The target, a helix-turn-helix domain-containing protein from the Bacillus cereus group: MSKPVIKLRKVRIEKGFSQNELAKQAEVSQSHISEIESGIKNVGVEVLIKLATVLGVQITDLIGEEEEEEKDDLAE

The starting antibody Fv: VH: QVQLQESGPGLVAPSQSLSITCTVSGFSLTNYSINWVRQPPGKGLEWLGMISKDGYTSYNSALKSRLSISKDNSKSQVFLKMNSLHTDDTARYYCARFGDYGIHYWGQGTTLTVSS VL: DIVLTQSPASLSASVGETVTITCRASGNIDDALAWYQQKQGKSPQLLVYYASNLADGVPSRFSGSGSGTQYSLKINSLQPDDFGSYYCQHDLDLPFTFGGGTKLEIK

Here is the predicted structure of the unmutated complex.
Amino acid sequence: MSKPVIKLRKVRIEKGFSQNELAKQAEVSQSHISEIESGIKNVGVEVLIKLATVLGVQITDLIGEEEEEEKDDLAE
Amino acid sequence: QVQLQESGPGLVAPSQSLSITCTVSGFSLTNYSINWVRQPPGKGLEWLGMISKDGYTSYNSALKSRLSISKDNSKSQVFLKMNSLHTDDTARYYCARFGDYGIHYWGQGTTLTVSS
Amino acid sequence: DIVLTQSPASLSASVGETVTITCRASGNIDDALAWYQQKQGKSPQLLVYYASNLADGVPSRFSGSGSGTQYSLKINSLQPDDFGSYYCQHDLDLPFTFGGGTKLEIK
């Protein structure tokens, strides 16, 4: 199922950030980043903006359902 | 369908260099990161490195002085290069796609034998 | 780098038994742990991601658990098709690392 927080871990790793480095630069706690990445759903817009800004991406890059494309291939 | 296929030289002499190509289909390298993993005969899996969709690379700490990963997005190819080969580098080499749920799609692997 | 230590290195069990494989991380990995199954002569296949989530198509007799530095893969009602090797792997941060593996043999 779609969970936007899975995209945070993928995007962060692909940009070369550790959880701690992202936490420091975005001024959020590392535990908050861990909670977001572990799939906790209610992530505030203010936190998403901070993370997207530090990572140099759009908020829409952190929220997505990439895995649903693979499900569509199995529909028939 | 998502597919990855490795191709390489099969047999290489010690001290030479390795180049293995991962050809992908069913997805774009501009959207997904590719990992390299090897497995010596009868032994476990060893992560070698990753090239991200944007071209960022990271390598196994013990091997990074000998490794280089690059890609050509337009050809759907990722390249693993390893210098100064030893017999200990004999292994099956895999490329695999890193996605939202980890390393989900793997190639079949290609065997490299390093022997005189 | 995070070192993952799996135990046992090998085990034998009968069909119908329950087995547990453990993975210990040298530092906290915040549930960023995956489990892979590799049958003889085949590529690895993802079983569990983020410590406890089953990948699509994985039978419910598989389950992952743990937190912090201690993780486990449990296989209930072992089937003949379950023999092979099992690996843990972390993806908290780069570089990624694999555990040393566990070979599961069916009696």

The site centered on a helical stretch of the target carrying R9, K10, R12, I13, E14 and K15. It extended to K7, G16, S18, Q19 and S34, and to an acidic tail around E67 and E70. Antibody residues are marked HC (heavy chain) or LC (light chain) and numbered sequentially along each chain; unmarked residues are the target's. None of these antibodies was made or assayed, so every structure and binding effect is a prediction.

## Mutant 1: HC 53

Swapping K to S at HC position 53 was predicted to impair binding severely. HC K53, in CDR-H2, had rested against E14, and the mutant had no reliable docked structure. Serine offers less surface than lysine, but that one contact hardly explained so large a drop.

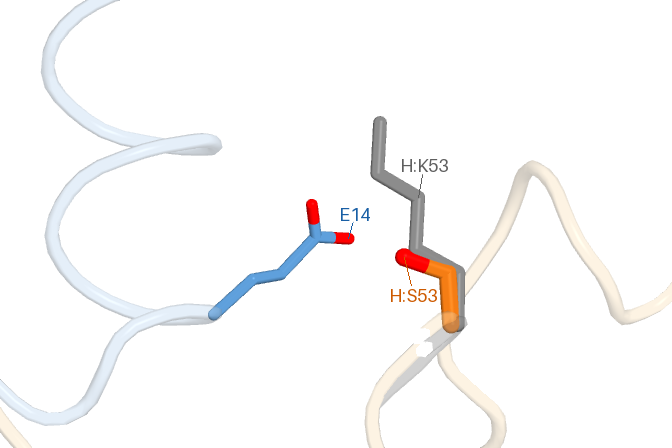
K to S at HC position 53 near E14, overlaid on the lead's pose, with the old side chain gray, the new one orange and target residues blue. Here and below, any dashes link polar atoms that lie close in one sampled model; some don't hold up in repeat predictions, and the text doesn't count them.

## Mutant 2: HC 100, LC 91 and 93

With D to N at HC position 100, D to N at LC position 91 and D to P at LC position 93, computed binding went down sharply. HC D100 had formed salt bridges with K7 and K10, and LC D93 with R12, while LC D91 only grazed R9 and I13. The model could not place the mutant with confidence. Removing three acids from a partly basic site was a plausible cause, though no single swap could be blamed.

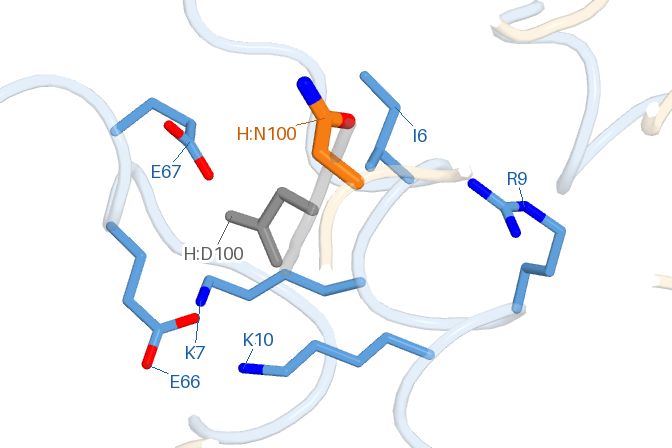
D to N at HC position 100 near K7, K10 and E67, overlaid on the lead's pose.

## Mutant 3: HC 32, 33 and 53

Three HC swaps, Y to R at position 32, S to Y at position 33 and K to N at position 53, left predicted affinity about the same. HC Y33 lay against I13 and E14, giving up the serine's hydrogen bond to E14. HC N53 only brushed E14 and K15, and position 32 had no stable contact either way. The pose shifted and LC D30 gained a salt bridge with R9, so gains may have offset losses.

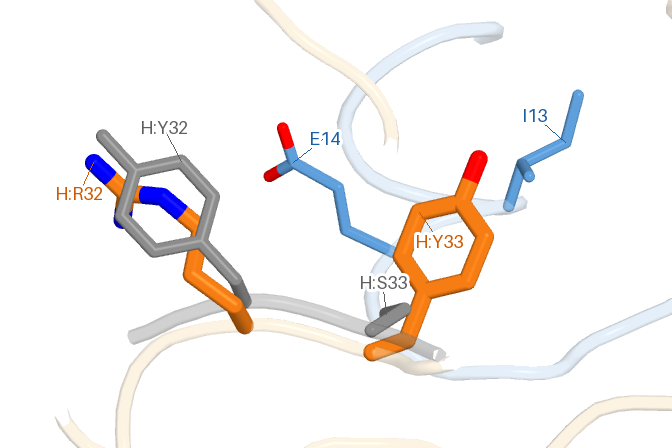
S to Y at HC position 33 and Y to R at HC position 32, with I13 and E14, in the mutant's pose.

## Mutant 4: HC 101

Y to D at HC position 101 was computed to be roughly neutral. The CDR-H3 tyrosine had leaned on E67, whereas the aspartate made no lasting contact. As the pose shifted, HC D100 lost both its packing on E67 and its like-charge approach to it. The tyrosine's contact appeared dispensable.

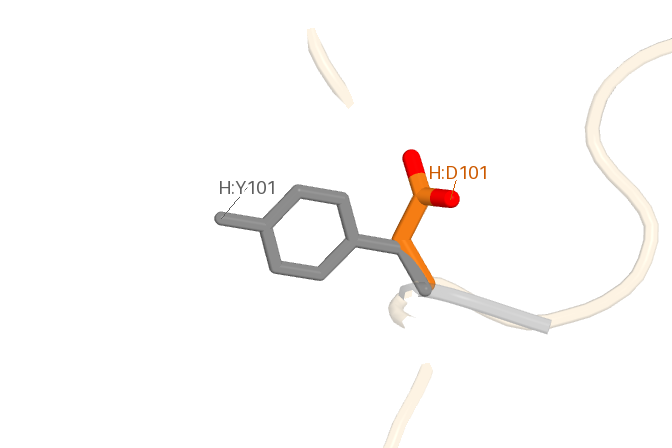
Y to D at HC position 101 in the mutant's pose, with no target residue near enough to draw.

## Mutant 5: LC 94

Predicted affinity was far lower with L to R at LC position 94. This CDR-L3 leucine had joined LC F96 and HC F98 around I13, and no dependable pose emerged without it. A charged guanidinium group was probably a poor fit for that hydrophobic cluster.

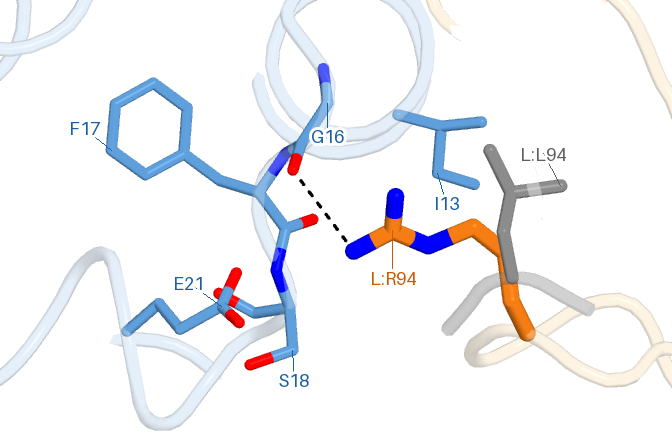
L to R at LC position 94, with I13, G16, F17 and S18.

## Mutant 6: HC 52, 100 and 101

Combining S to F at position 52, D to E at position 100 and Y to F at position 101, all in HC, was expected to hurt badly. HC S52 had sat against E14, HC D100 had paired with K7 and K10, and HC Y101 had touched E67. The mutant's placement was uncertain. A ring might have crowded E14, or the longer acid might have misaligned the salt bridges, but these effects were not separated.

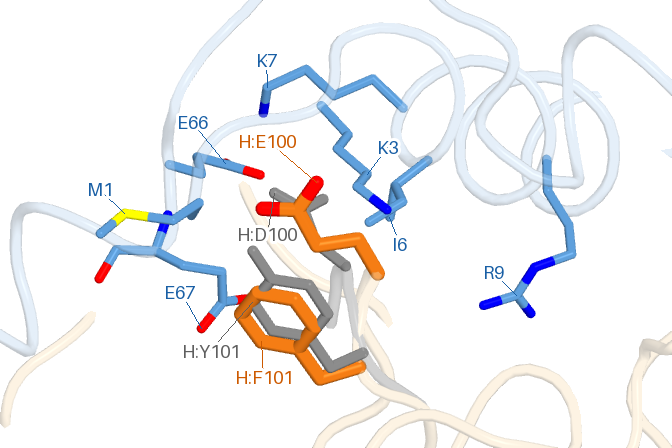
D to E at HC position 100 and Y to F at HC position 101 near K7, E66 and E67, overlaid on the lead's pose.

## Mutant 7: LC 93

D to L at LC position 93 was computed to be strongly unfavorable. The aspartate had formed a salt bridge with R12, packed against S18 and hydrogen-bonded to the Q19 backbone. Leucine is similar in shape but has no polar group, and the mutant did not dock convincingly. This pointed to the carboxylate as an anchor, which may also account for mutant 2.

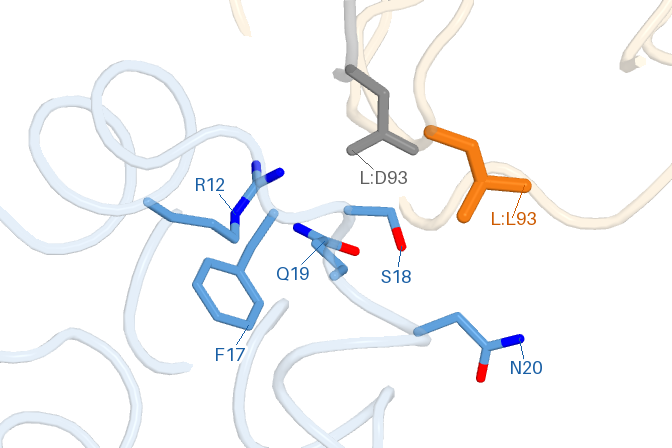
D to L at LC position 93, with R12, S18 and Q19.

## Mutant 8: HC 53 and 101

Computed binding fell steeply when K to N at HC position 53 was paired with Y to D at HC position 101. The original residues had touched E14 and E67, respectively, and the mutant gave no trustworthy pose. Both swaps had been tolerated in other settings (mutants 3 and 4). The contacts did not explain the difference, though together the swaps made the antibody more negative against an acid-rich target.

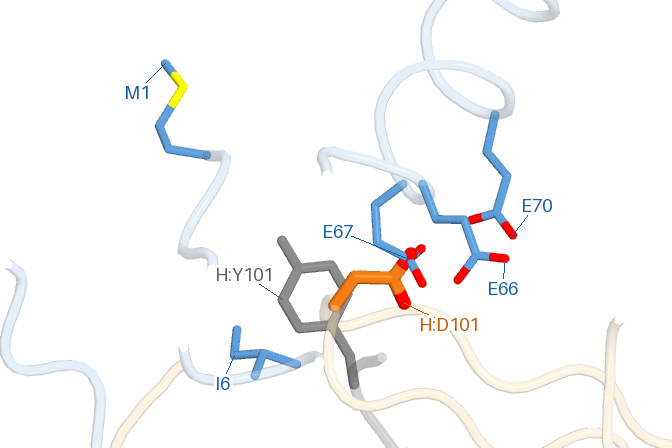
Y to D at HC position 101 near E66, E67 and E70, overlaid on the lead's pose.

## Mutant 9: HC 52

S to T at HC position 52 made little difference to predicted binding. Threonine kept the packing against E14 and added a hydrogen bond to its backbone. Elsewhere, HC Y101 reached E66 and HC D100 lost its salt bridge with K10. The position evidently had room for an extra methyl group.

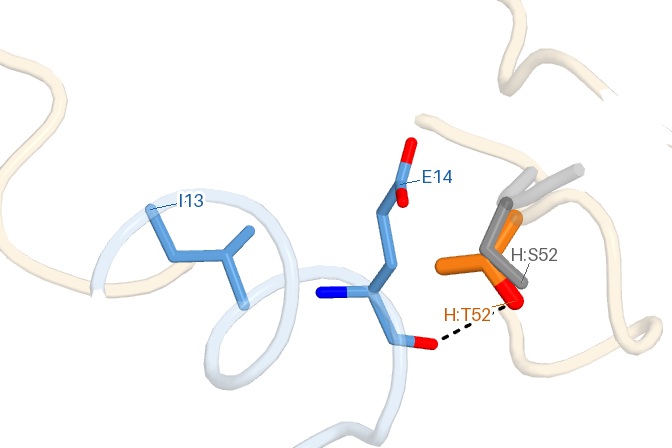
S to T at HC position 52, with I13 and E14.

## Mutant 10: LC 92

L to E at LC position 92 was predicted to impair binding. The glutamate kept the backbone hydrogen bond to R12, traded packing on Q19 for a hydrogen bond, and gained a salt bridge with R9. However, it also came close to E37, and the shifted pose put HC D100 near E69. Those repulsions and the lost packing may have outweighed the new polar contacts.

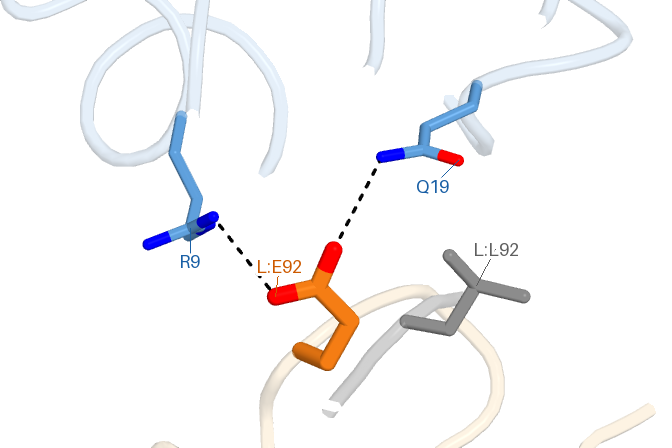
L to E at LC position 92, with R9 and Q19.

## Mutant 11: HC 33 and LC 93

S to G at HC position 33, together with D to E at LC position 93, gave much lower predicted affinity. No well-defined complex resulted. Glycine removed the hydroxyl that had bonded to E14, while glutamate kept the charge facing R12 but lengthened its reach. The LC 93 contacts may have needed aspartate's exact geometry, although the HC swap could also have been responsible.

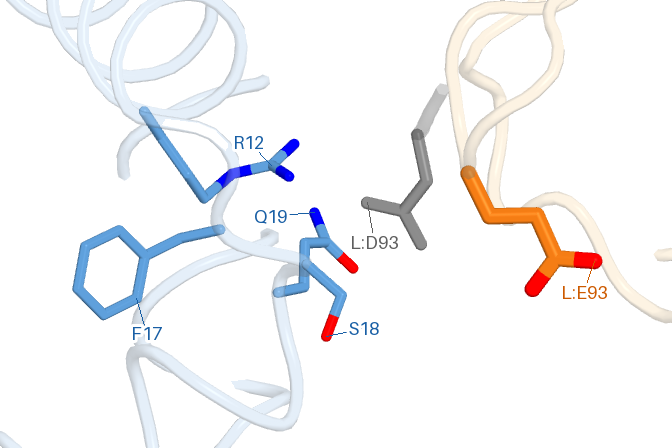
D to E at LC position 93 near R12, S18 and Q19, overlaid on the lead's pose.

## Mutant 12: HC 56 and 101

Y to F at HC position 56 plus Y to R at HC position 101 was predicted to improve binding. HC F56 lay over G16 just as the tyrosine had. HC R101 replaced the contact with E67 by salt bridges to E66 and E69, and HC H104 also engaged E69, while HC D100 lost its bridge to K10. Arginine was a natural match for the acidic tail, but neither swap was tried alone. Both were carried forward as the current lead.

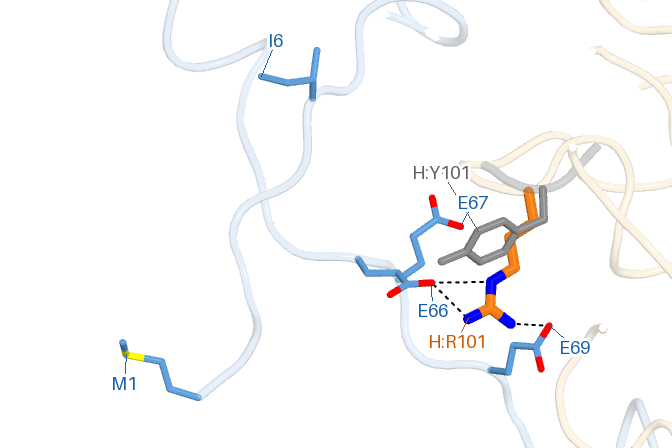
Y to R at HC position 101, with E66, E67 and E69.

## Mutant 13: HC 58, 100 and 104

The HC swaps S to G at position 58, D to Y at position 100 and H to V at position 104 were computed to be highly unfavorable. HC Y100 lost the salt bridge with K7 and settled against E66 and E70. HC V104 dropped the histidine's contacts with E69, and position 58 had no persistent contact before or after. The pose moved, and HC S33 and HC F98 stopped packing against E14, suggesting a looser hold on the helix.

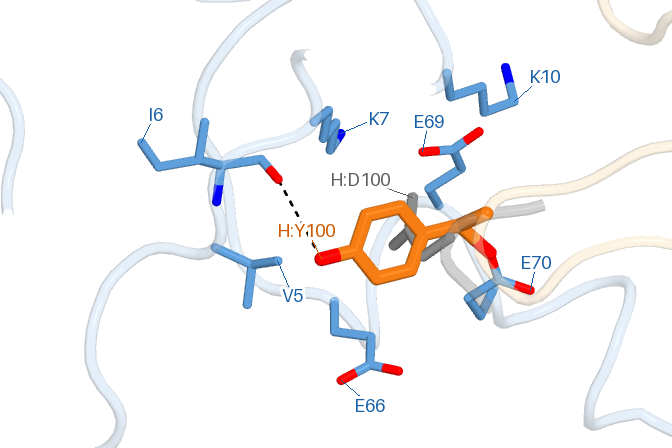
D to Y at HC position 100, with K7, K10, E66 and E70.

## Mutant 14: LC 30

Computed binding went up with D to G at LC position 30. In the current lead, this CDR-L1 aspartate had made a backbone hydrogen bond to R9 and a hydrogen bond to S34; glycine kept neither. The contacts did not explain the gain, though glycine may have let the loop relax. The swap joined the current lead.

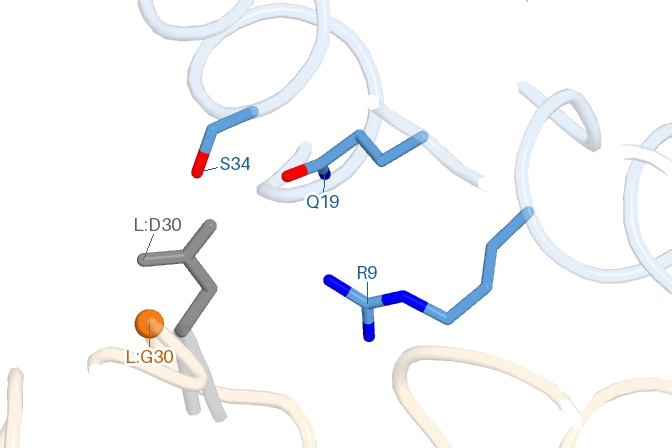
D to G at LC position 30, with R9, Q19 and S34.

## Mutant 15: HC 103 and 104

Predicted affinity was essentially unchanged by I to L at HC position 103 with H to V at HC position 104. Position 103 had no regular target contact with either residue. HC H104 had by now been bonding to E70, which valine could not do, but in the shifted pose HC R97 gained salt bridges with E67 and E70. The tail seemed able to trade partners, making the valine a less likely culprit in mutant 13.

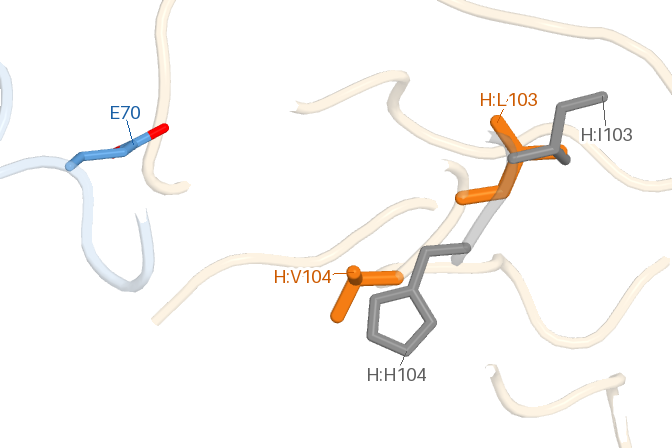
H to V at HC position 104 and I to L at HC position 103, with E70.

## Mutant 16: HC 32, 53 and 98

Y to E at position 32, K to P at position 53 and F to Y at position 98, all in HC, were expected to help. HC E32 formed a salt bridge with K10 where the tyrosine had touched E69, and HC N31 added a backbone hydrogen bond to K10. In the current lead, HC K53 had bridged to E14 but also sat near the like-charged K10; proline kept only the packing on E14. HC Y98 still covered K10 and I13 but no longer E14, and HC D100 lost its bridge to K7.

Better charge matching around K10 was a reasonable explanation, although the credit could not be divided. All three swaps entered the current lead.

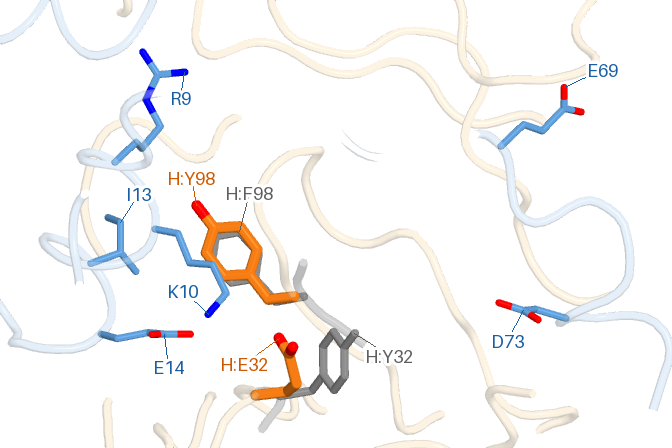
F to Y at HC position 98 and Y to E at HC position 32, with K10, I13, E14 and E69.

## Mutant 17: HC 50 and LC 91

M to L at HC position 50 with D to W at LC position 91 was predicted to impair binding heavily. HC M50 had pressed against I13, and LC D91 had lain just within reach of R9 and I13. The mutant could not be positioned reliably. Either the branched leucine or the bulky tryptophan might have disturbed the fit around I13.

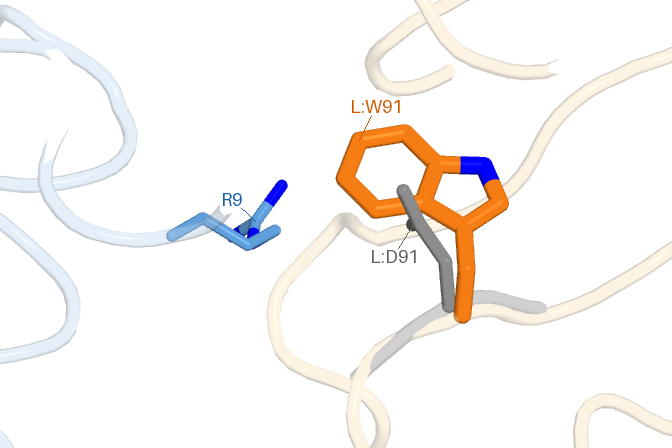
D to W at LC position 91 near R9, overlaid on the lead's pose.

## Mutant 18: LC 50 and 91

Y to R at LC position 50 and D to E at LC position 91 left computed binding about level. Old and new residues alike only skimmed R9, with position 91 also skimming I13. HC Y98 gained contact with E14, while HC E32 came near that same acid. The swapped positions seemed too peripheral for these replacements to matter, and neither was kept.

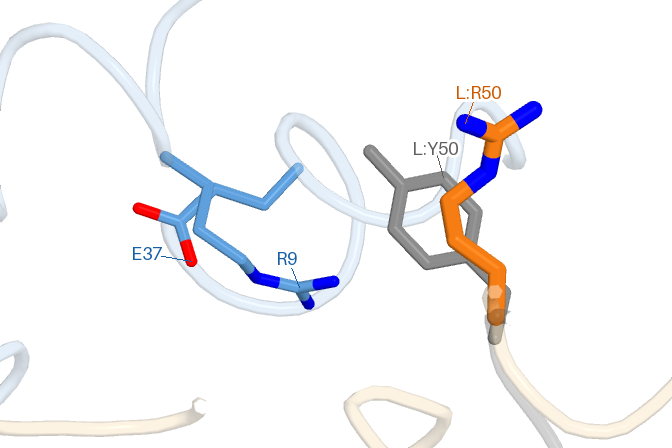
Y to R at LC position 50, with R9 and E37.

## What this target wants

The best design was mutant 16: VH: QVQLQESGPGLVAPSQSLSITCTVSGFSLTNESINWVRQPPGKGLEWLGMISPDGFTSYNSALKSRLSISKDNSKSQVFLKMNSLHTDDTARYYCARYGDRGIHYWGQGTTLTVSS VL: DIVLTQSPASLSASVGETVTITCRASGNIGDALAWYQQKQGKSPQLLVYYASNLADGVPSRFSGSGSGTQYSLKINSLQPDDFGSYYCQHDLDLPFTFGGGTKLEIK

It carried Y to E at position 32, K to P at position 53, Y to F at position 56, F to Y at position 98 and Y to R at position 101 in HC, plus D to G at LC position 30. Its predicted affinity was far higher than the starting antibody's, and its interface was modelled with confidence.

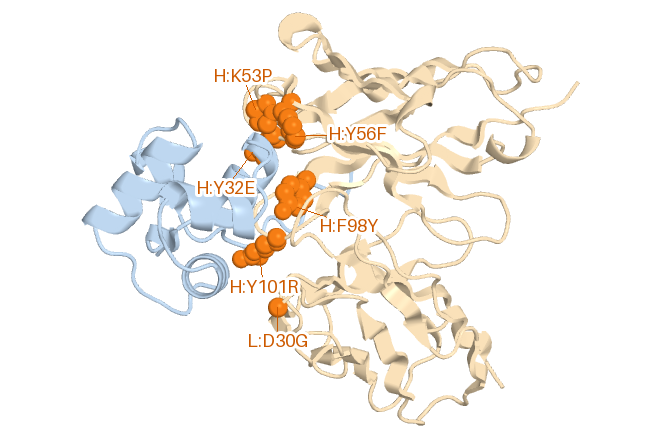
The final complex, with the target pale blue, the antibody pale orange and side chains that differ from the start as orange spheres.

The predictions favored a hydrophobic or aromatic collar around I13, supplied by HC M50, HC Y98, LC L94 and LC F96. Beside it, LC D93 paired with R12, and LC L92 packed against Q19. Further charge pairs ringed this center: HC E32 with K10, HC D54 with K15 and LC D31 with R9. The small hydroxyl residues HC S33 and HC S52 held E14 alongside HC P53, and a ring at HC 56 covered G16.

Toward the acidic tail, the predictions favored a design with arginine at HC 101, although its final contact was a hydrogen bond to the E67 backbone rather than a salt bridge. They also favored glycine over aspartate at LC 30. Every mutant that replaced HC D100 had much lower computed binding, but each carried other swaps too.

The clearest things to avoid, each disfavored as a single swap, were arginine at LC 94, leucine in place of the LC 93 acid, serine at HC 53, and glutamate at LC 92, where a new salt bridge came with a like-charged neighbor.